The surface this nanobody covers on its target, a DUF3240 domain-containing protein from Pseudomonadota, is a patch of helices bordered by strand residues and loops. It is largely polar and rich in acidic side chains, with some alanine and leucine among them.

The target's sequence: MDKSTFDKCSFSLVCATDIEEKLLDTLLLNFGDEVFFSLPTFSHGTAGGLLNPLEQVLGRSRSVYVQILLTKAESESLQQLLHADFAGTGIRYWVSPISLEGELA

The starting nanobody: EVQLVESGGGVVQPGGSLRLSCAASGFSVSTSAMYWYRQAAGIERELIASILKIGTLIYVDSVKGRFTISRDNSENTMYLQMNSLRAEDTGLYYCATNSRRGGLSYVVWGQGTLVTVSS

Folding the sequences together gives this model.
């Protein structure tokens, strides 16, 4: 049995700004050994969040895009954690396999 | 070298209990995320329980309330207490952790321990 394999993936999330701090804190505490970053952005279309009157007119809301590189095990754990602790928040997420990760140290 | 060795599997009747052990070497269980997976015949391994670095416990719905993950720092060992076992719990049980080589992480697996639940 192979004792180790490359199994990294890119875990992407989009969340409303009012839950940004809770989400980033959760990632830092539980997955802080992995590199992640966040970017302010706008979401278009429907999510679980609330739109104020201006957002309803514009059809967009302020959001945060977060990306973190995880092993498969970490990715599966994060999915379960999100469903347990962030239900109803409107977070959208997707996971993409990656073929390679490197570091120039 | 990071290594994991599972033990404690066996044959048990429905409703019975087993405790699996995952002995770790090359790292401390007290500061590492660790995972239990199971694999039934003909399907992919599935994550069933996790203990994260700060002690956060996560279980999939099918085992929640029946299985308990824990760790013993003095024995450098993780455990899975399985109660109220059902036939669908039959499979190979693997523990896993992340290890690092340079700045990059990868998953390390144990060899697995077989659990059979049958009357």
């Amino acid at each position: 049995m192979d004792k180790s394999t490359f199994d990294k993936c890119s875990f992407s999330l989009v969340c409303a700004t009012d839950i940004e701090e809770k989400l980033l804190d959760t990632l830092l505490l539980n997955f802080g050994d992995e590199v992640f970053f966040s970017l302010p952005t706008f979401s278009h279309g429907t999510a679980g969040g609330l739109l104020n009157p201006l957002e309803q007119v514009l059809g967009r809301s302020r959001s945060v895009y977060v990306q973190i590189l995880l092993t498969k095990a970490e990715s599966e754990s994060l999915q379960q954690l999100l469903h347990a602790d962030f239900a109803g928040t409107g977070i959208r997420y997707w996971v993409s396999p990656i073929s390679l990760e490197g570091e120039l140290a | 070298e990071v290594q994991l060795v599972e033990s404690g599997g066996g044959v048990v009747q429905p409703g019975g209990s087993l405790r699996l052990s995952c002995a770790a070497s090359g790292f401390s269980v007290s500061t590492s995320a660790m995972y239990w997976y199971r694999q039934a015949a003909g399907i992919e391994r599935e994550l069933i329980a996790s203990i994260l670095k700060i002690g956060t416990l996560i279980y999939v719905d099918s085992v929640k309330g029946r299985f308990t993950i824990s760790r013993d720092n003095s024995e450098n060992t993780m455990y899975l207490q399985m109660n109220s076992l059902r036939a669908e719990d039959t499979g190979l049980y693997y523990c896993a952790t992340n290890s690092r080589r340079g700045g990059l992480s990868y998953v390390v697996w144990g060899q697995g321990t077989l659990v059979t639940v049958s009357s």

Numbering is sequential along each chain. At the start, the binder's CDR2 loop meets target L29, N30 and D33, while Y35 in CDR1 and nearby framework residues lie against the helix bearing target A73 and E76. CDR3 reaches target T71, E74 and both ends of the target chain. Every structure and every verdict on binding here comes from computation rather than experiment. Each mutant is compared with the working design, the best one so far.

S99G, in CDR3, makes predicted binding stronger. Neither serine nor glycine keeps a steady contact with the target, so the effect looks indirect. Binder G103 gains a backbone hydrogen bond to target E103, while binder Y94, Y106 and W109 lose contacts near the target's N-terminus. Glycine's flexibility may let the loop settle differently. The swap joins the working design.

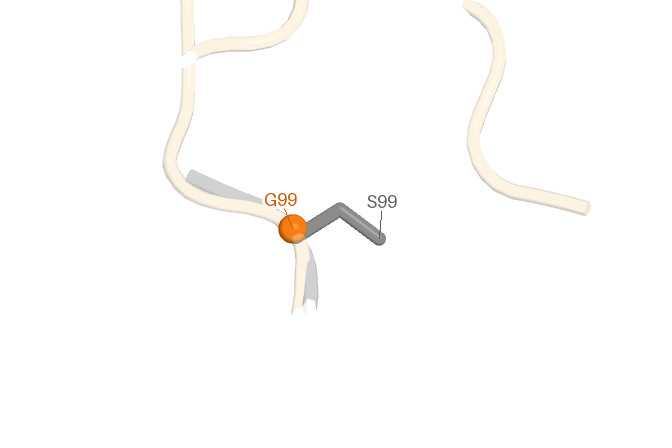
S99G, with the old side chain gray and the new one orange; target residues are blue in close-ups, but none is near enough to draw here. Throughout, dashed lines are the polar contacts of just the one model drawn; the discussion ignores those that don't recur across predictions.

S105T, also in CDR3, is worth a look because it is predicted to impair binding. Threonine keeps serine's hydrogen bonds to target K8 and E34 and adds packing against E34. Contacts shift elsewhere, though, with binder Y35 and L47 losing packing along the target helix. The extra methyl may nudge the binder out of position, so serine stays.

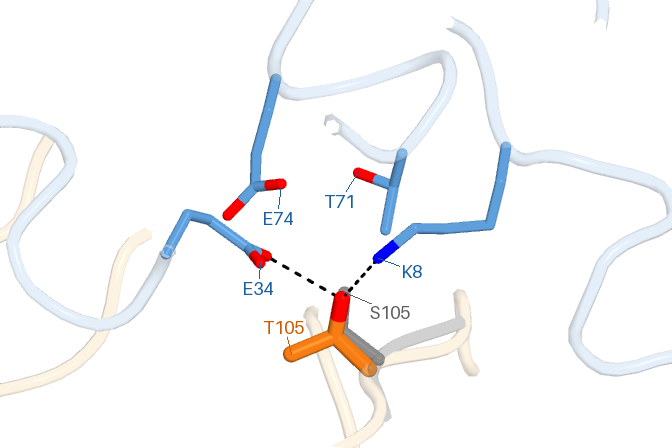
S105T with target K8, E34, T71 and E74.

The CDR3 mutant N98T is a worse binder than the working design in the model. Asparagine hydrogen-bonds to target T71 and E74, whereas threonine only grazes them. Its shorter, branched side chain probably cannot carry a polar group far enough.

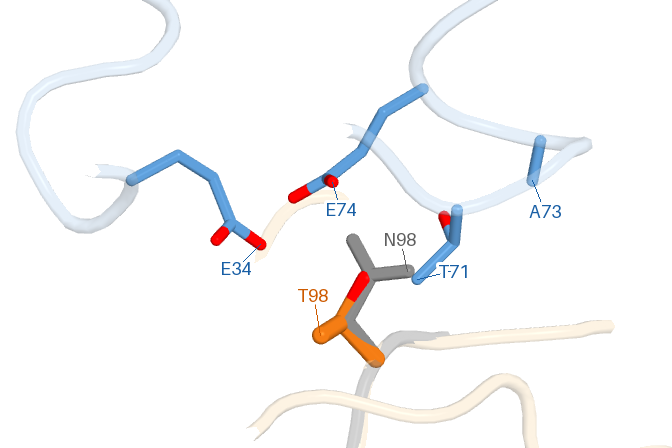
N98T with target E34, T71, A73 and E74.

Relative to the working design, Y35T in CDR1 plus I54Q in CDR2 makes the predicted interaction far weaker. The tyrosine rests against target A73 and S77, and the isoleucine against target L29 and N30. With both replaced, the binder cannot be placed reliably, and this mutant cannot tell us which swap is responsible.

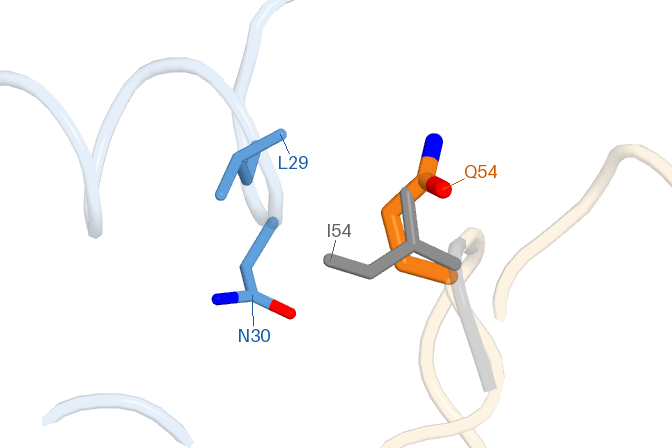
I54Q with target L29 and N30.

L104T, in CDR3, leaves predicted binding about the same. Leucine lies along the target loop from E101 to E103. Threonine trades that packing for a hydrogen bond to the E101 backbone, and binder G103 loses its bond to target E103. The gains and losses may roughly cancel, and the working design keeps leucine.

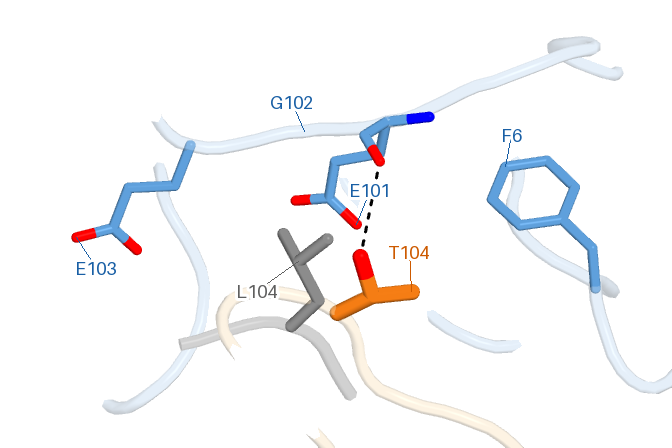
L104T with target F6, E101, G102 and E103.

Y35K deserves a look because it is predicted to impair binding severely. Tyrosine's ring covers target A73 and S77, while the lysine mutant has no dependable placement on the target. A flexible, charged chain is plausibly a poor substitute for a broad ring lying over small helix residues, even with acidic groups nearby.

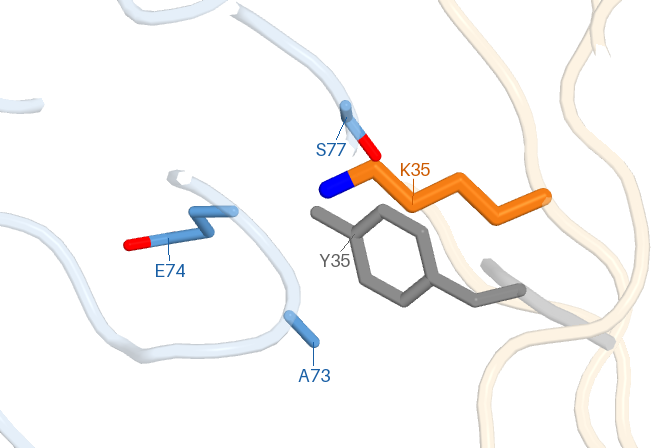
Y35K with target A73, E74 and S77.

The L104S mutant is modelled as about as good a binder as the working design. Serine only brushes target E101 and G102, and the bond from binder G103 to target E103 disappears again. Since threonine is tolerated too, leucine's packing on this loop seems to contribute little. The swap is not carried forward.

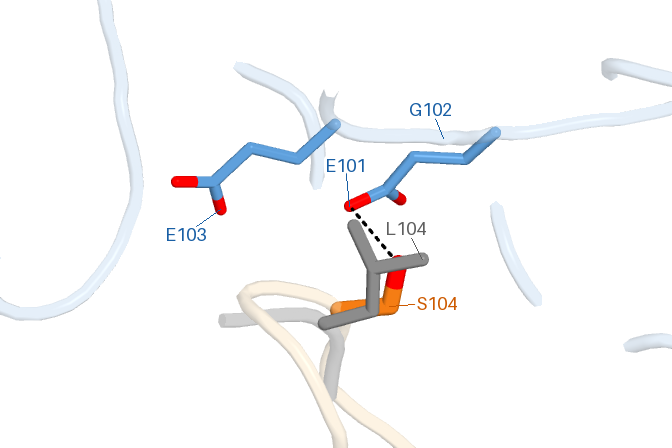
L104S with target E101, G102 and E103.

Compared with the working design, V107Y in CDR3 makes the computed interaction much weaker. Valine fits against target D7 and T71, and with tyrosine there the model finds no convincing arrangement. The ring may simply be too large for the space.

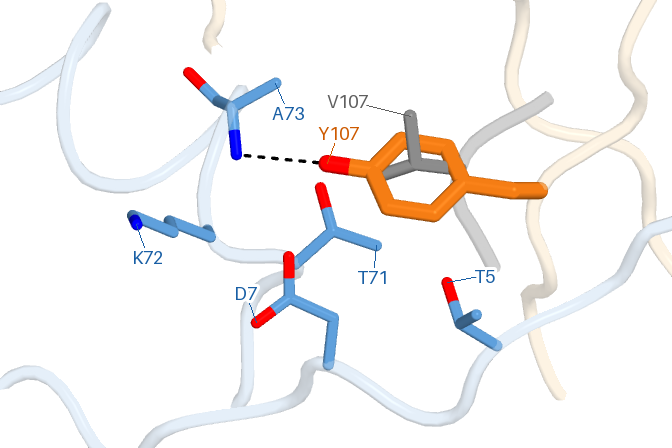
V107Y with target T5, D7, T71, K72 and A73.

N98H makes predicted binding far weaker. It removes the amide that bonds to target T71 and E74, and the resulting complex is too uncertain to read new contacts from. Histidine can form hydrogen bonds, but its bulkier ring probably cannot reproduce asparagine's geometry.

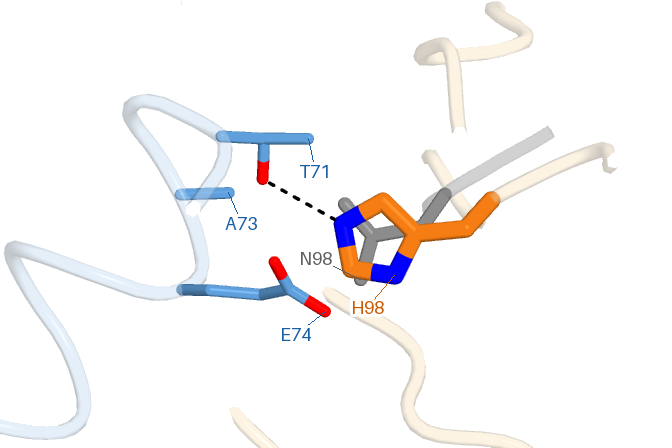
N98H with target T71, A73 and E74.

I54S merits a look because it is predicted to improve binding. Isoleucine offers only packing to target L29 and N30. Serine still touches L29 and adds a hydrogen bond to N30, which loses its bond to binder T56. A small hydroxyl seems to suit this partly polar spot, and S54 enters the working design.

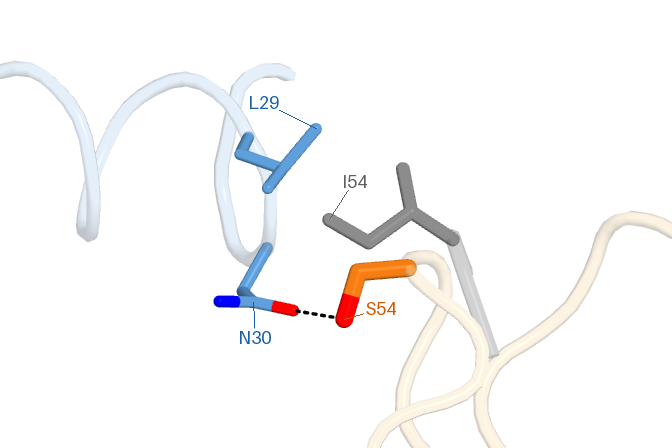
I54S with target L29 and N30.

The double mutant carrying I58V in CDR2 and N98D in CDR3 is a worse predicted binder than the working design. Valine keeps isoleucine's contact with target Q80 but loses L81. Aspartate still bonds to target T71, but puts a negative charge beside target E74. Repulsion is a plausible cause, though neither swap is tested alone. The pair is set aside.

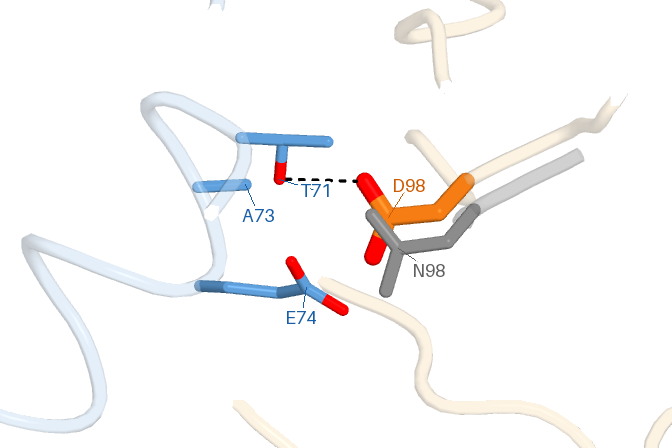
N98D with target T71, A73 and E74.

Relative to the working design, Y106T in CDR3 makes the modelled interaction far weaker. Both side chains merely skim target T71, so direct contacts do not explain the drop. Elsewhere, binder R100 loses a salt bridge to target E34, while binder N98 gains a bond to target E74. The tyrosine may help hold the loop in shape.

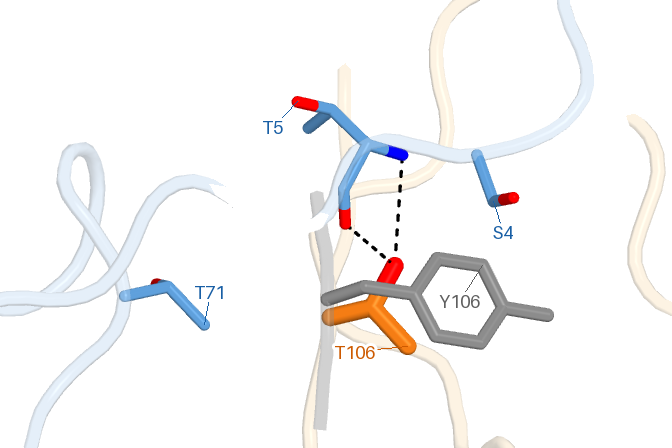
Y106T with target S4, T5 and T71.

Y35S makes expected binding much weaker. Where tyrosine covers target A73 and S77, serine makes no lasting contact. The binder shifts on the target, and its L47 comes away from target S77. Together with the lysine result, this suggests that the ring helps seat the nanobody on the helix.

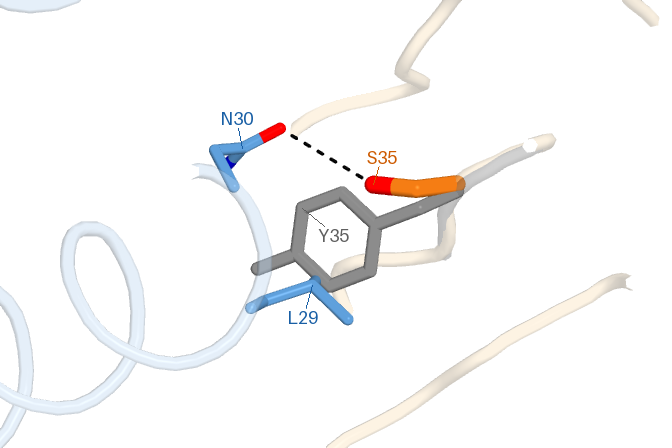
Y35S with target L29 and N30, the old binder laid onto the new pose.

S105V is worth examining because it is predicted to impair binding sharply. Valine has no hydroxyl, so serine's bonds to target K8 and E34 give way to a backbone bond to K8 and packing against E34. Contacts along the target helix also rearrange. Since threonine is unfavorable too, branching probably carries a cost here, and losing the hydroxyl may add to it.

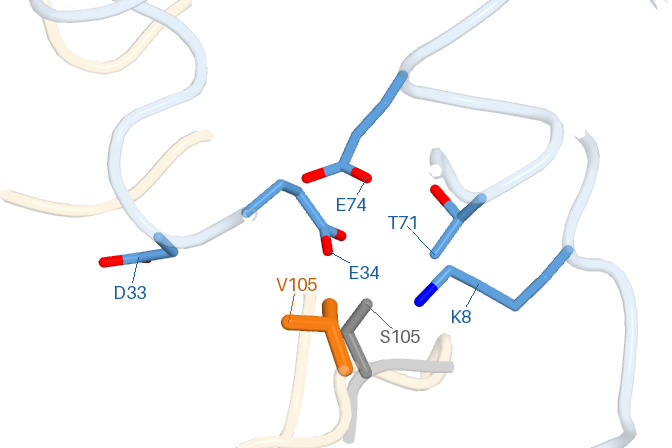
S105V with target K8, D33, E34, T71 and E74.

The S54H mutant is computed to be a worse binder than the working design. Histidine stays against target L29 and bonds to its backbone, but gives up serine's bond to target N30. Isoleucine also lacks that bond, which suggests that N30 is the more useful partner for this position.

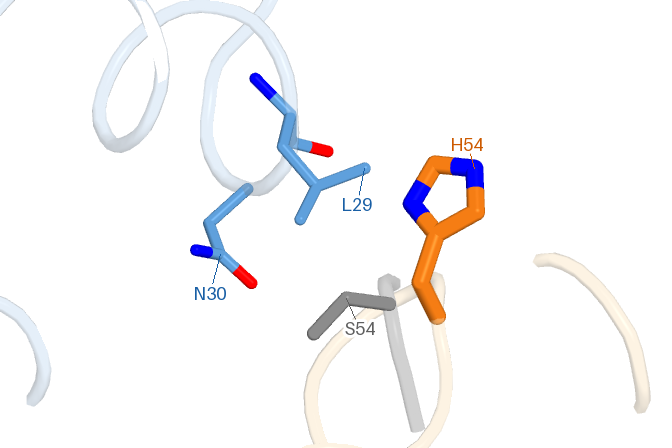
S54H with target L29 and N30.

Next to the working design, T56A in CDR2 makes the predicted interaction neither clearly stronger nor weaker. Threonine, no longer bonded to target N30 since I54S, only just reaches target L81, and alanine holds no steady contact. There appears to be little to lose, and threonine stays.

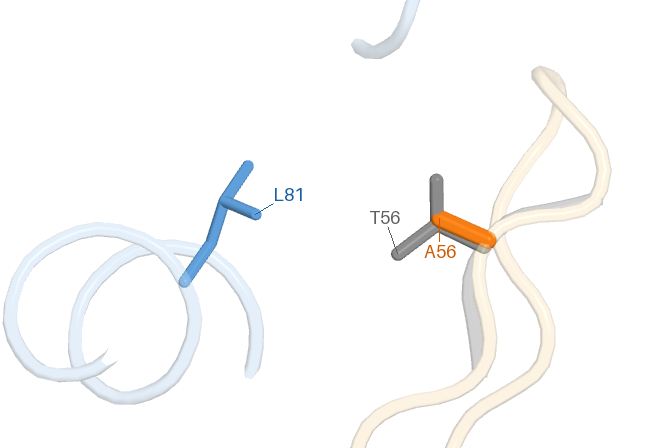
T56A with target L81.

I58V together with V107T makes predicted binding stronger. Binder V58 sits against target Q80 and L81, as isoleucine does. Binder T107 exchanges valine's packing on target T71 for a hydrogen bond to target D7 and a backbone-to-backbone bond with target T5. Among other shifts, binder S50 bonds to target S77 and binder V60 meets target Q80. Threonine is close to valine in size and may suit the acidic neighbor better, but the credit belongs to the pair, and both swaps are kept.

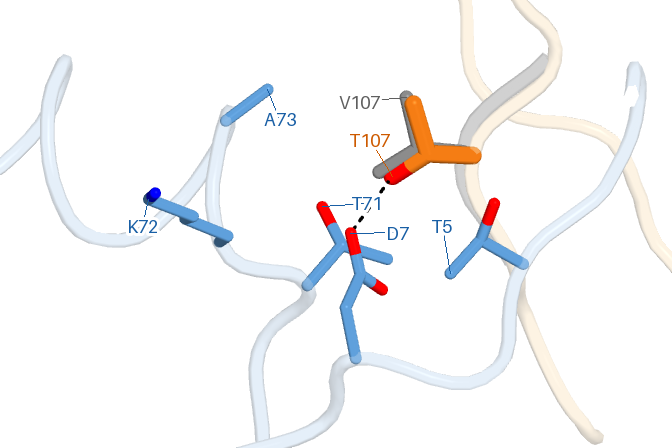
V107T with target T5, D7, T71, K72 and A73.

The best design overall combines I54S, I58V, S99G and V107T. It is predicted to bind far better than the starting nanobody, and its interface is modelled with confidence.

Its sequence: EVQLVESGGGVVQPGGSLRLSCAASGFSVSTSAMYWYRQAAGIERELIASILKSGTLVYVDSVKGRFTISRDNSENTMYLQMNSLRAEDTGLYYCATNGRRGGLSYTVWGQGTLVTVSS

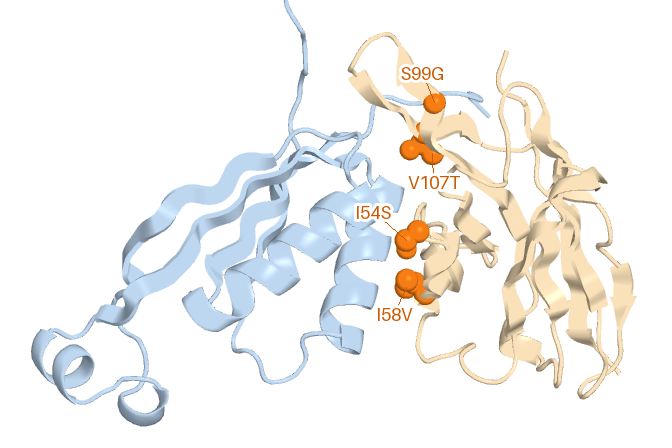
The whole final complex, with the target pale blue, the binder pale orange and side chains that differ from the start as orange spheres.

For this target, the predictions favor a binder with aromatic packing on the helix and compact hydrogen-bonding groups around it. Binder Y35 covers target A73, alongside framework Y37 and L47 at target E76. Among the polar positions, they favor asparagine at binder 98 for target T71 and E74, serine at 105 for target K8 and E34, and serine at 54 for target N30. Binder T107, facing target D7, is favored in combination with V58 against target Q80 and L81. Binder K53 and R100 form salt bridges with target D33 and E34, though neither is varied here.

Within CDR3, the predictions also prefer glycine at 99 and tyrosine at 106, perhaps for loop shape. Binder positions 56 and 104 tolerate the smaller residues tried. The changes to avoid, on this computed evidence, are removing the ring at 35 or 106, branching at 105, histidine at 54, a large ring at 107, and replacing the amide at 98, where a negative charge beside target E74 is also suspect.